# Designing a helical binder against an AbiEii/AbiGii-family toxin

The target is a nucleotidyl transferase AbiEii/AbiGii toxin family protein from Actinomycetes, and the sequence used may be only one of its domains. Proteins of this family are known as the toxin halves of bacterial toxin–antitoxin systems.

Target sequence: MAGQTHAVDIGDDDLLPPWTTVFEVARAIDISDWVLVGGLMVQLHARRASIPPPRATKDLDLIADVQTNSSSFGSIGTALTSIGFEVAVPDAHTSPIYRFTRGEEQVDVMVADHLPSGMKPRLRARPAFAVDGGAQALNRRDTFVITSTSGTITIGAPDVLGALIGKGAAYIVDQRDRGRHVEDAALLLASIESVGDLNLTLNASDRKRLRALAFELDANLSPAWLSLAQRDSLRGQRNLALLTEAAKLTTRQR

The binder is a 63-residue helical miniprotein.

Starting binder sequence: DDDDEEVSEILKNQFDKWVSRFKRRVRAGEISEEQIEKYKDRFASFAEEYGIEFDEEEFEAAL

Computed backbone of the complex, before any changes:
């Protein structure tokens, strides 16, 4: 089934980074080559659902779709360089390359986990950074038509379950920012219009990632729910309950 | 109408699991008295919003 299309209005936010960066990248890189992930992806879902978006960061995180076009990682690197970004090249040839900077702006370009064994994208003789949950971000791609005062762009980003799976993956591995990932998950849950309409084709890794978030969000009545207005929090909690049943996110008591 | 009944049952069952887990943590000494009142209010708000029976007096007595 083809992904859904969403209309999102960001108003004047495209006058400053990171949205000015998103617009430049979207105009320089073919839509089929990448998806937006990370904090700006969460903002897209917040705006889609009319939930106040979290504070913007200057960071842009994307995943190159090297399975659709094997040169996507290199092509994105060239496009970023052509608009003034410089790549941070690690000293060791075994260290991953992913970070592009232009002044205070930062774009991280990653690739999916679980790429075919013969597919090893590289730049400057360094491997790409394979991000946990990246394959699901690409496999669950939706289309976002983003309107601003300076124009319209179209980009790919994961559907809400793909976003949640990615946050679960980040929660499991990222000891420093676990609270942020849980807060993002609460917002994403609140953004679900109907759990019954979700594509619940999930593998064991997907369920593990979702289960980790579900356990964290209901084990302590997590303070992450306080980051939302009460109406959004109650909706997110309802959606968590329904998703837990529909996706069989059975948890054992601690 | 059938969907509403099924949804209500799912929400009730999950709500009961959340309350049971909270009670166990209180008995384990992991929850302060200030937090007990705050979480009771959250349980009451959810129960009111989604039509779940929640007896605050019974809840407090079970702690």
């Amino acid at each position: 089934m083809a992904g859904q299309t969403h209309a999102v209005d960001i108003g004047d936010d495209d006058l400053l980074p990171p949205w000015t960066t998103v617009f430049e990248v979207a105009r320089a890189i073919d839509i089929s080559d990448w998806v937006l992930v990370g904090g700006l992806m969460v903002q897209l879902h917040a705006r889609r659902a009319s939930i106040p978006p979290p504070r913007a960061t200057k960071d842009l995180d994307l995943i190159a779709d090297v399975q659709t076009n094997s040169s996507s990682f290199g092509s994105i690197g060239t496009a970023l360089t052509s608009i003034g970004f410089e790549v941070a090249v690690p000293d060791a040839h075994t260290s991953p390359i992913y970070r592009f900077t232009r002044g205070e702006e930062q774009v991280d370009v990653m690739v999916a986990d679980h790429l075919p064994s013969g597919m090893k994208p590289r730049l400057r003789a360094r491997p790409a950074f394979a991000v946990d949950g990246g394959a699901q971000a690409l496999n669950r791609r939706d289309t976002f038509v983003i309107t601003s005062t300076s124009g319209t762009i179209t980009i790919g980003a994961p559907d809400v379950l793909g976003a949640l799976i990615g946050k679960g993956a980040a929660y499991i591995v990222d000891q420093r920012d676990r609270g942020r990932h849980v807060e993002d998950a609460a917002l994403l849950l609140a953004s679900i219009e109907s759990v019954g309409d979700l594509n619940l084709t999930l593998n064991a890794s997907d369920r593990k990632r979702l289960r980790a978030l579900a356990f964290e969000l209901d084990a302590n009545l997590s303070p992450a729910w306080l980051s939302l207005a009460q109406r959004d929090s109650l909706r997110g909690q309802r959606n968590l309950a329904l998703l837990t049943e529909a996706a069989k996110l059975t948890t054992r008591q601690r | 109408d059938d969907d509403d009944e099924e949804v209500s049952e799912i929400l009730k069952n999950q709500f009961d699991k959340w309350v049971s887990r909270f009670k166990r943590r209180v008995r384990a000494g992991e929850i302060s008295e200030e937090q007990i009142e705050k979480y009771k209010d959250r349980f009451a708000s959810f129960a009111e919003e989604y039509g779940i029976e929640f007896d605050e007096e019974e809840f407090e007595a079970a702690l």

The site on the target is largely helical and mixes greasy and charged surface. L221, W225 and L226 form one apolar area, with the acidic D218 and the polar N220 close by in sequence. Helical residues between Q230 and A246 supply the rest: L234, A241 and L242 are apolar, while Q237, R238 and E245 bring polarity and charge.

The starting binder meets this surface with two helices. On helix 1, V7, I10 and L11 lie around the target's L242, while W18 and R21 reach D218. On helix 2, Y39, R42 and F43 sit around L221 and L226, and F46 and Y50 cover L234 and R238.

Everything here, structures and outcomes alike, is computed rather than measured, so real binding could turn out differently.

Each trial below is compared with the baseline, the best design so far.

## Trial 1: I10L/R24H/R42K/F43L

Two edits fall on helix 1 and two on helix 2. In the baseline, I10 rests against the target's L242 and E245, and R24 makes slight contact with Q253. R42 hydrogen-bonds to the backbone of L221 and covers L226, while F43 sits on L221.

The modelled interface deteriorates sharply, and the baseline stays as it was. The model no longer settles on a dependable placement for the binder, so there are no new contacts to read. With four edits made together, none can be singled out.

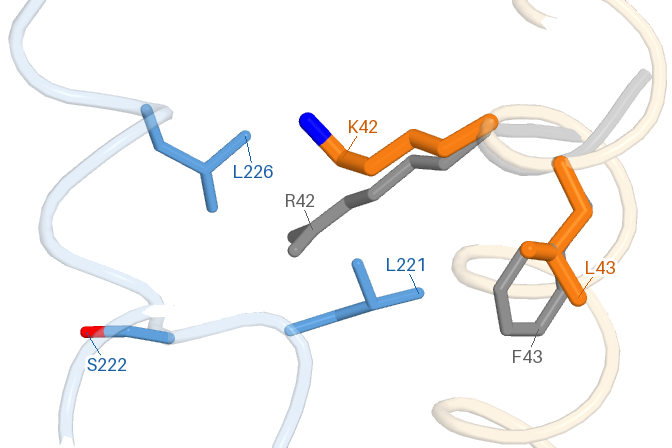
Close-up of R42K and F43L laid onto the earlier design's pose, with the old side chains gray, the new ones orange and the target's L221, S222 and L226 blue. Dashes in these pictures mark polar contacts in a single prediction; the text follows the consensus of the predictions, so the two can differ.

## Trial 2: Y39W

Y39, on helix 2, hydrogen-bonds to the backbone of the target's N220 and lies against L221. The edit swaps its phenol for the larger, still aromatic indole of W.

The modelled interface again deteriorates by a wide margin, and Y39 stays. The binder's predicted position becomes unreliable, and the contacts offer no explanation for so strong a response to one aromatic swap.

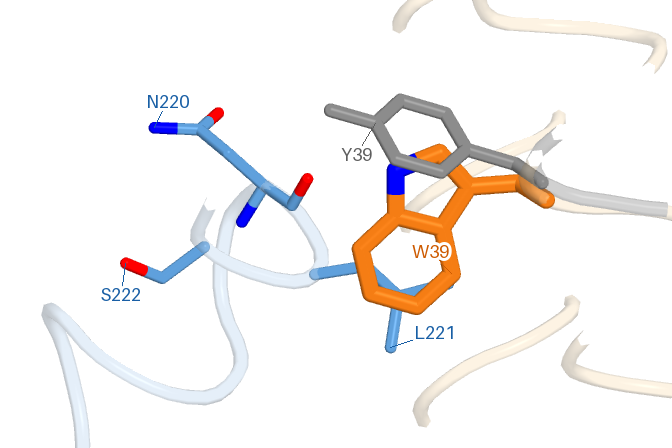
Close-up of Y39W laid onto the earlier design's pose, near the target's N220, L221 and S222.

## Trial 3: D2F

Residue 2 lies in the loop ahead of helix 1. As D, it has no lasting contact with the target. The edit replaces a small negative charge with a large aromatic ring.

The modelled interface improves greatly, and F2 joins the baseline. The new ring rests on the target's E245 and A246, extending the footprint past the end of helix 1. A likely reason is that an apolar ring gains from being buried here, where a charged side chain had nothing to hold.

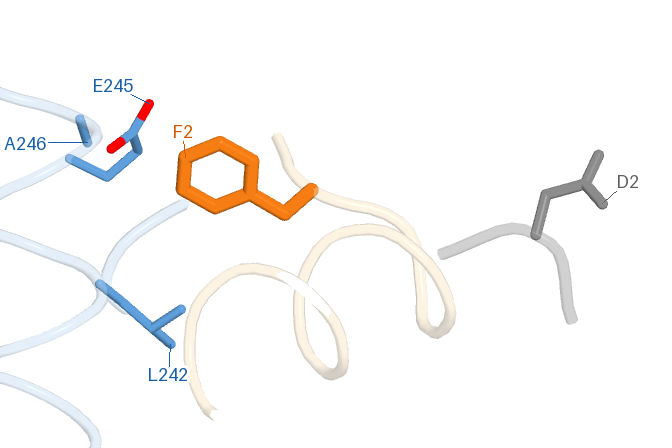
Close-up of D2F, with the old binder laid onto the new pose, beside the target's L242, E245 and A246.

## Trial 4: Y39W

The edit from trial 2 returns, now on a baseline that carries F2. In this pose Y39 touches the target's N220 and L221 and hydrogen-bonds to the backbone of L221.

This time the modelled interface improves greatly, and W39 is carried forward. The indole spreads over L221, W225 and L226, and the binder's Q35 now touches L226 as well. The wider apolar contact probably outweighs the lost hydrogen bond. Residue 2 is the only difference in sequence from trial 2, though the contacts don't show why it should matter so much to this edit.

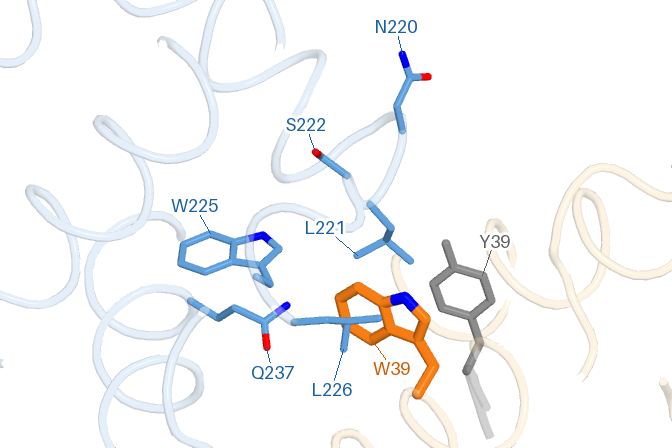
Close-up of Y39W among the target's N220, L221, S222, W225, L226 and Q237.

## Trial 5: R42L

R42 is a busy residue on helix 2. It hydrogen-bonds to the backbone of the target's W225 and L228 and to S233, and it lies along L226 and Q230. The edit trades all of this polarity for a shorter, apolar side chain.

The modelled interface is essentially unchanged, so the baseline keeps R42. L42 turns to Q237, while the binder's E49 now meets L234 and Y50 hydrogen-bonds to that residue's backbone. These gains may offset what the arginine gave up.

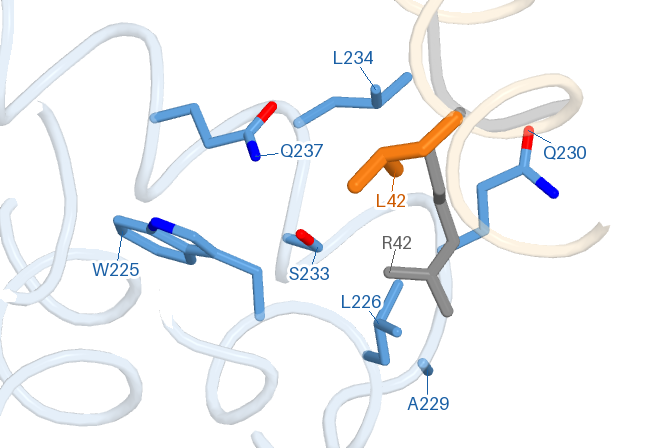
Close-up of R42L, with the target's W225, L226, A229, Q230, S233, L234 and Q237.

## Trial 6: F2H/I10K/Q35E/Y50R

All four edits make the binder more polar or more charged. In the baseline, F2 covers the target's E245 and A246, I10 lies on A241, L242 and E245, Q35 touches L226, and Y50 rests on R238.

The modelled interface deteriorates severely, and none of the edits is kept. No trustworthy placement remains to inspect. Y50R does set one positive charge near another, the target's R238, which may contribute, but the trial can't separate it from the other three.

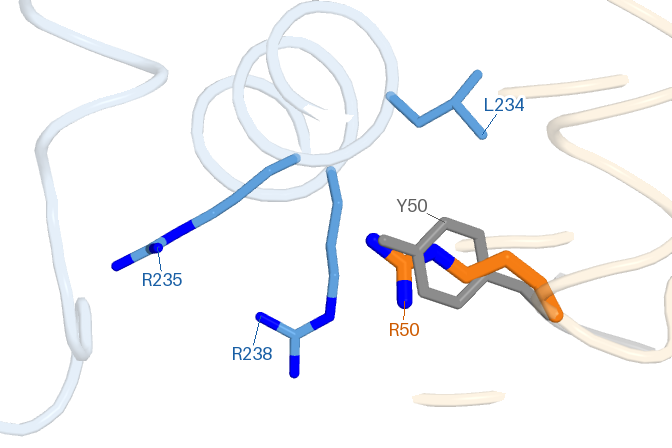
Close-up of Y50R laid onto the earlier design's pose, near the target's L234, R235 and R238.

## Trial 7: R21H

R21 sits on helix 1. In the current baseline it lies against the target's A219 and no longer forms the salt bridge with D218 seen in the starting design. The edit puts a smaller ring in its place.

The modelled interface holds steady, and the baseline keeps R21. H21 only grazes A219. Since the arginine was contributing little contact in this pose, there was probably little to lose.

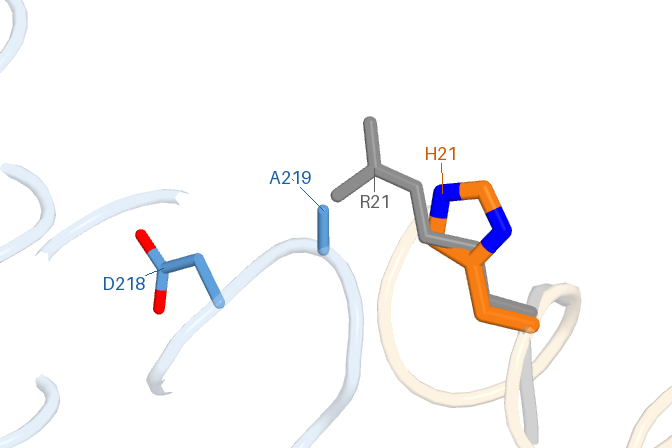
Close-up of R21H beside the target's D218 and A219.

## Trial 8: R42Y

Position 42 is tested again, this time with an aromatic residue that can still hydrogen-bond. The R42 it replaces bonds to the backbone of the target's W225 and L228 and to S233, and lies along L226 and Q230.

The modelled interface deteriorates, though not drastically, and R42 remains. Y42 is far from idle: it covers L226, S233, L234 and Q237, and hydrogen-bonds to Q237 and the backbone of S233. E49 and Y50 also reach L234, while Q35 lets go of L226. The contacts don't account for the result, because R42L gave up the same arginine bonds at no clear cost.

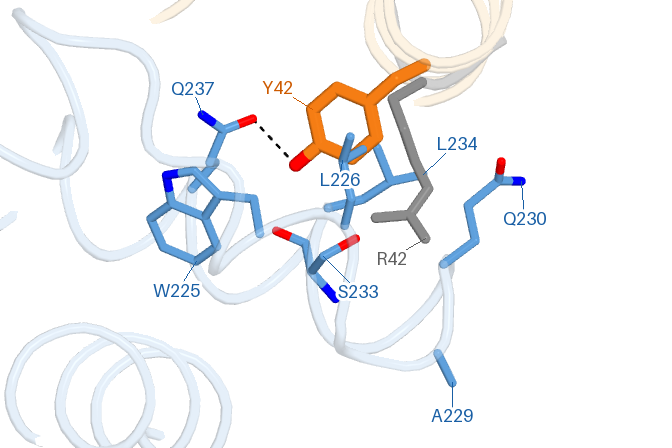
Close-up of R42Y, with the target's W225, L226, A229, Q230, S233, L234 and Q237.

## Trial 9: F46W

F46, on helix 2, lies across the target's L234, Q237 and R238. The edit keeps an aromatic side chain but makes it bulkier.

The modelled interface deteriorates severely, so F46 stays. Yet W46 touches the same three residues, and the binder's R21 even regains its salt bridge with D218, plus a hydrogen bond to that residue's backbone. Nothing in the contacts explains the drop; tight space for the larger ring is possible but not shown.

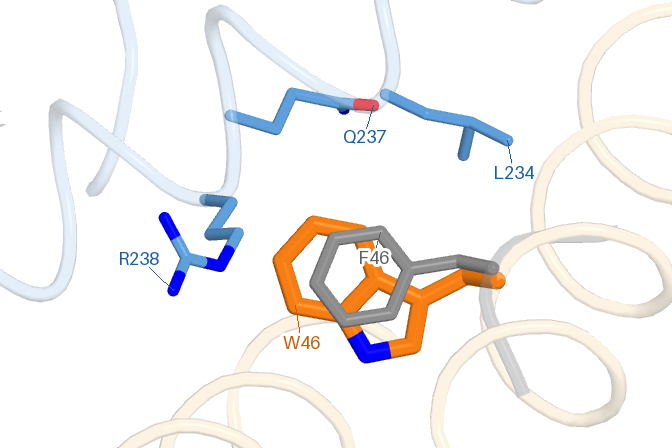
Close-up of F46W over the target's L234, Q237 and R238.

## Trial 10: F2Y/W39L/R42L/S45G

Here F2 covers the target's E245 and A246, W39 spans L221, W225 and L226, and R42 holds its hydrogen bonds around W225, L228 and S233. S45 hydrogen-bonds to Q230 and also touches L234.

The modelled interface deteriorates sharply, and the baseline is untouched. Y2 keeps A246, adding a hydrogen bond to its backbone, but loses E245. L39 no longer reaches W225, L42 shifts to L234, and G45 has almost no contact left. E49 and Y50 gain L234, while R25 loses the backbone of N220 and Q35 loses L226. R42L was neutral alone, so the fault probably lies at least partly with the other edits, which this trial can't rank.

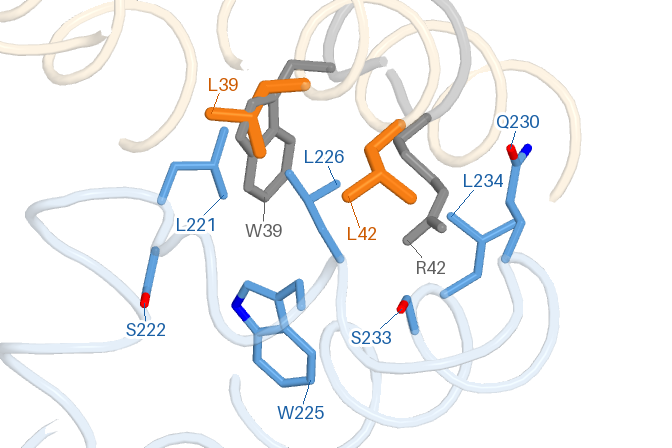
Close-up of W39L and R42L, with the target's L221, S222, W225, L226, Q230, S233 and L234.

## Trial 11: F43K

F43 sits on helix 2 with its ring against the target's L221. The edit replaces that ring with a long, positively charged chain.

The modelled interface deteriorates severely, and F43 is retained. K43 lies along N220 and hydrogen-bonds to Q237, but the whole binder shifts. F2 leaves E245, I10 leaves A241 and W18 leaves L221, while Q35 picks up L221 and both E49 and Y50 engage L234. A charged side chain is probably a poor substitute for an aromatic one beside a leucine.

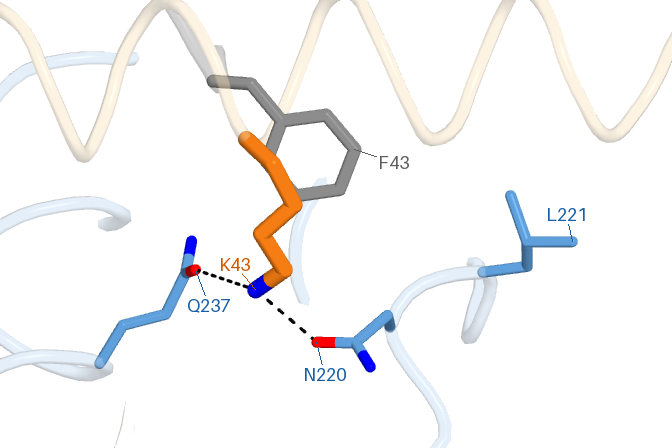
Close-up of F43K near the target's N220, L221 and Q237.

## Trial 12: F2I

F2 rests on the target's E245 and A246. Isoleucine is also apolar, but smaller and without a ring, so the edit asks whether greasiness alone is enough.

The modelled interface deteriorates, and F2 stays in the baseline. I2 finds no lasting contact with the target, and the binder's W18 also loses its packing against D218. The smaller side chain probably can't cover the surface that the phenyl ring does.

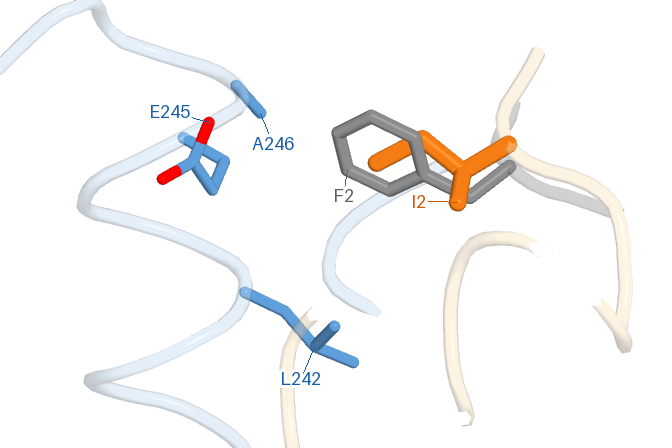
Close-up of F2I beside the target's L242, E245 and A246.

## Trial 13: K12A/Q14H/K17R/R21H

All four edits are on helix 1. K12 and K17 have no lasting contact with the target, Q14 lies on A241, and R21 rests on A219.

The modelled interface improves, and all four edits enter the baseline. H14 now hydrogen-bonds to D218 and E245 and touches A241 and T244. H21 bonds to the backbone of N220, R17 comes only marginally near E245, and A12 still touches nothing. W18 exchanges its packing on D218 for a hydrogen bond to that residue's backbone, while R25 loses its bond to the backbone of N220. A polar ring between two acidic residues is a plausible source of the gain, but the edits came together. R21H alone made no clear difference.

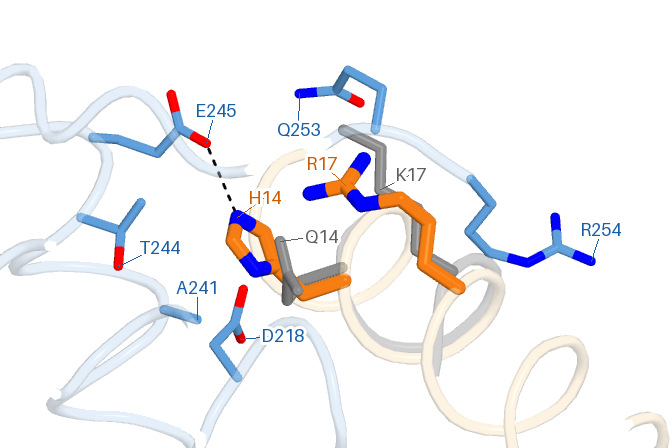
Close-up of Q14H and K17R, with the target's D218, A241, T244, E245, Q253 and R254.

## Trial 14: S45A

S45 hydrogen-bonds to the target's Q230 and lies against L234. The edit removes the hydroxyl and leaves a small methyl group.

The modelled interface barely moves, and the baseline keeps S45. A45 still touches both Q230 and L234, so the retained contact probably makes up for the missing hydrogen bond.

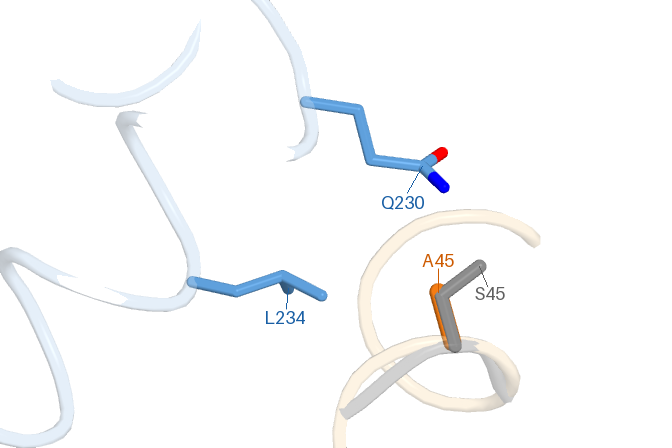
Close-up of S45A beside the target's Q230 and L234.

## Trial 15: W39Y

This edit restores the starting residue at position 39, in a baseline that has changed around it. W39 covers the target's L221, W225 and L226.

The modelled interface deteriorates severely, and W39 stays. Y39 keeps L221 and L226 but loses W225. On helix 1, H14 gives up D218, T244 and E245 for a hydrogen bond to Q237, and H21 touches A219. The smaller ring probably covers too little of the apolar surface.

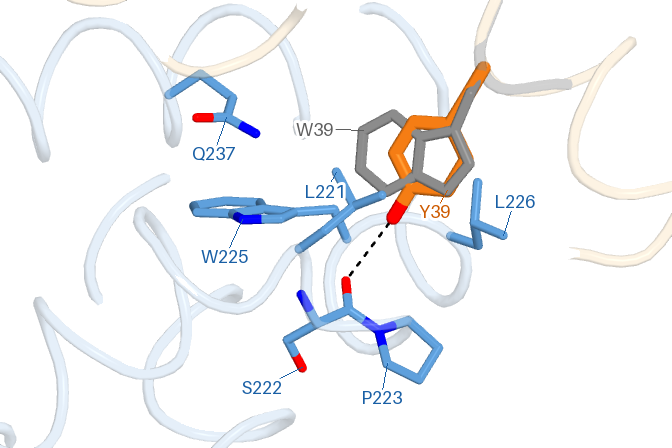
Close-up of W39Y, with the target's L221, S222, P223, W225, L226 and Q237.

## The final design

The best design overall is the one from trial 13, which combines D2F, Y39W and the four helix 1 edits. Its modelled interface is far better than that of the starting binder, and its predicted pose is confident.

Final binder sequence: DFDDEEVSEILANHFDRWVSHFKRRVRAGEISEEQIEKWKDRFASFAEEYGIEFDEEEFEAAL

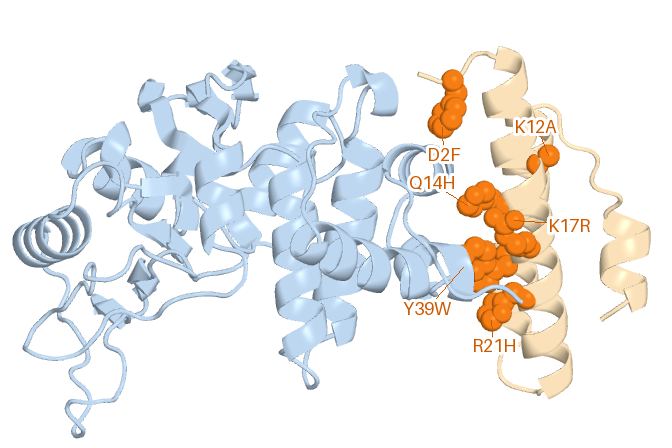
The whole final complex, with the target pale blue, the binder pale orange and the side chains that differ from the start shown as orange spheres.

## What this target wants from a binder

The predictions favor a large aromatic side chain at position 39, set over the target's L221, W225 and L226. W does best there once F2 is present; Y is much weaker, and L appears only in a failed combination. Position 2 favors F against E245 and A246, since D and I both do worse. F is also the better choice at 43, beside L221, than K, and at 46, over L234, Q237 and R238, than W.

On helix 1, the predictions favor apolar residues around L242 and polar ones near D218 and E245. H14 fits that pattern, though its own share of the gain is untested. Positions 42 and 45 look more tolerant: R42L and S45A change little, although R42Y does harm.

The predictions advise against putting charge where an aromatic ring meets L221, and against assuming that a bulkier ring or a longer list of contacts means a better interface. Positive charge near R238 also looks risky, though Y50R was tried only alongside other edits. One loose end remains in the final design, where the binder's R24 sits close to the target's R254, like charge facing like.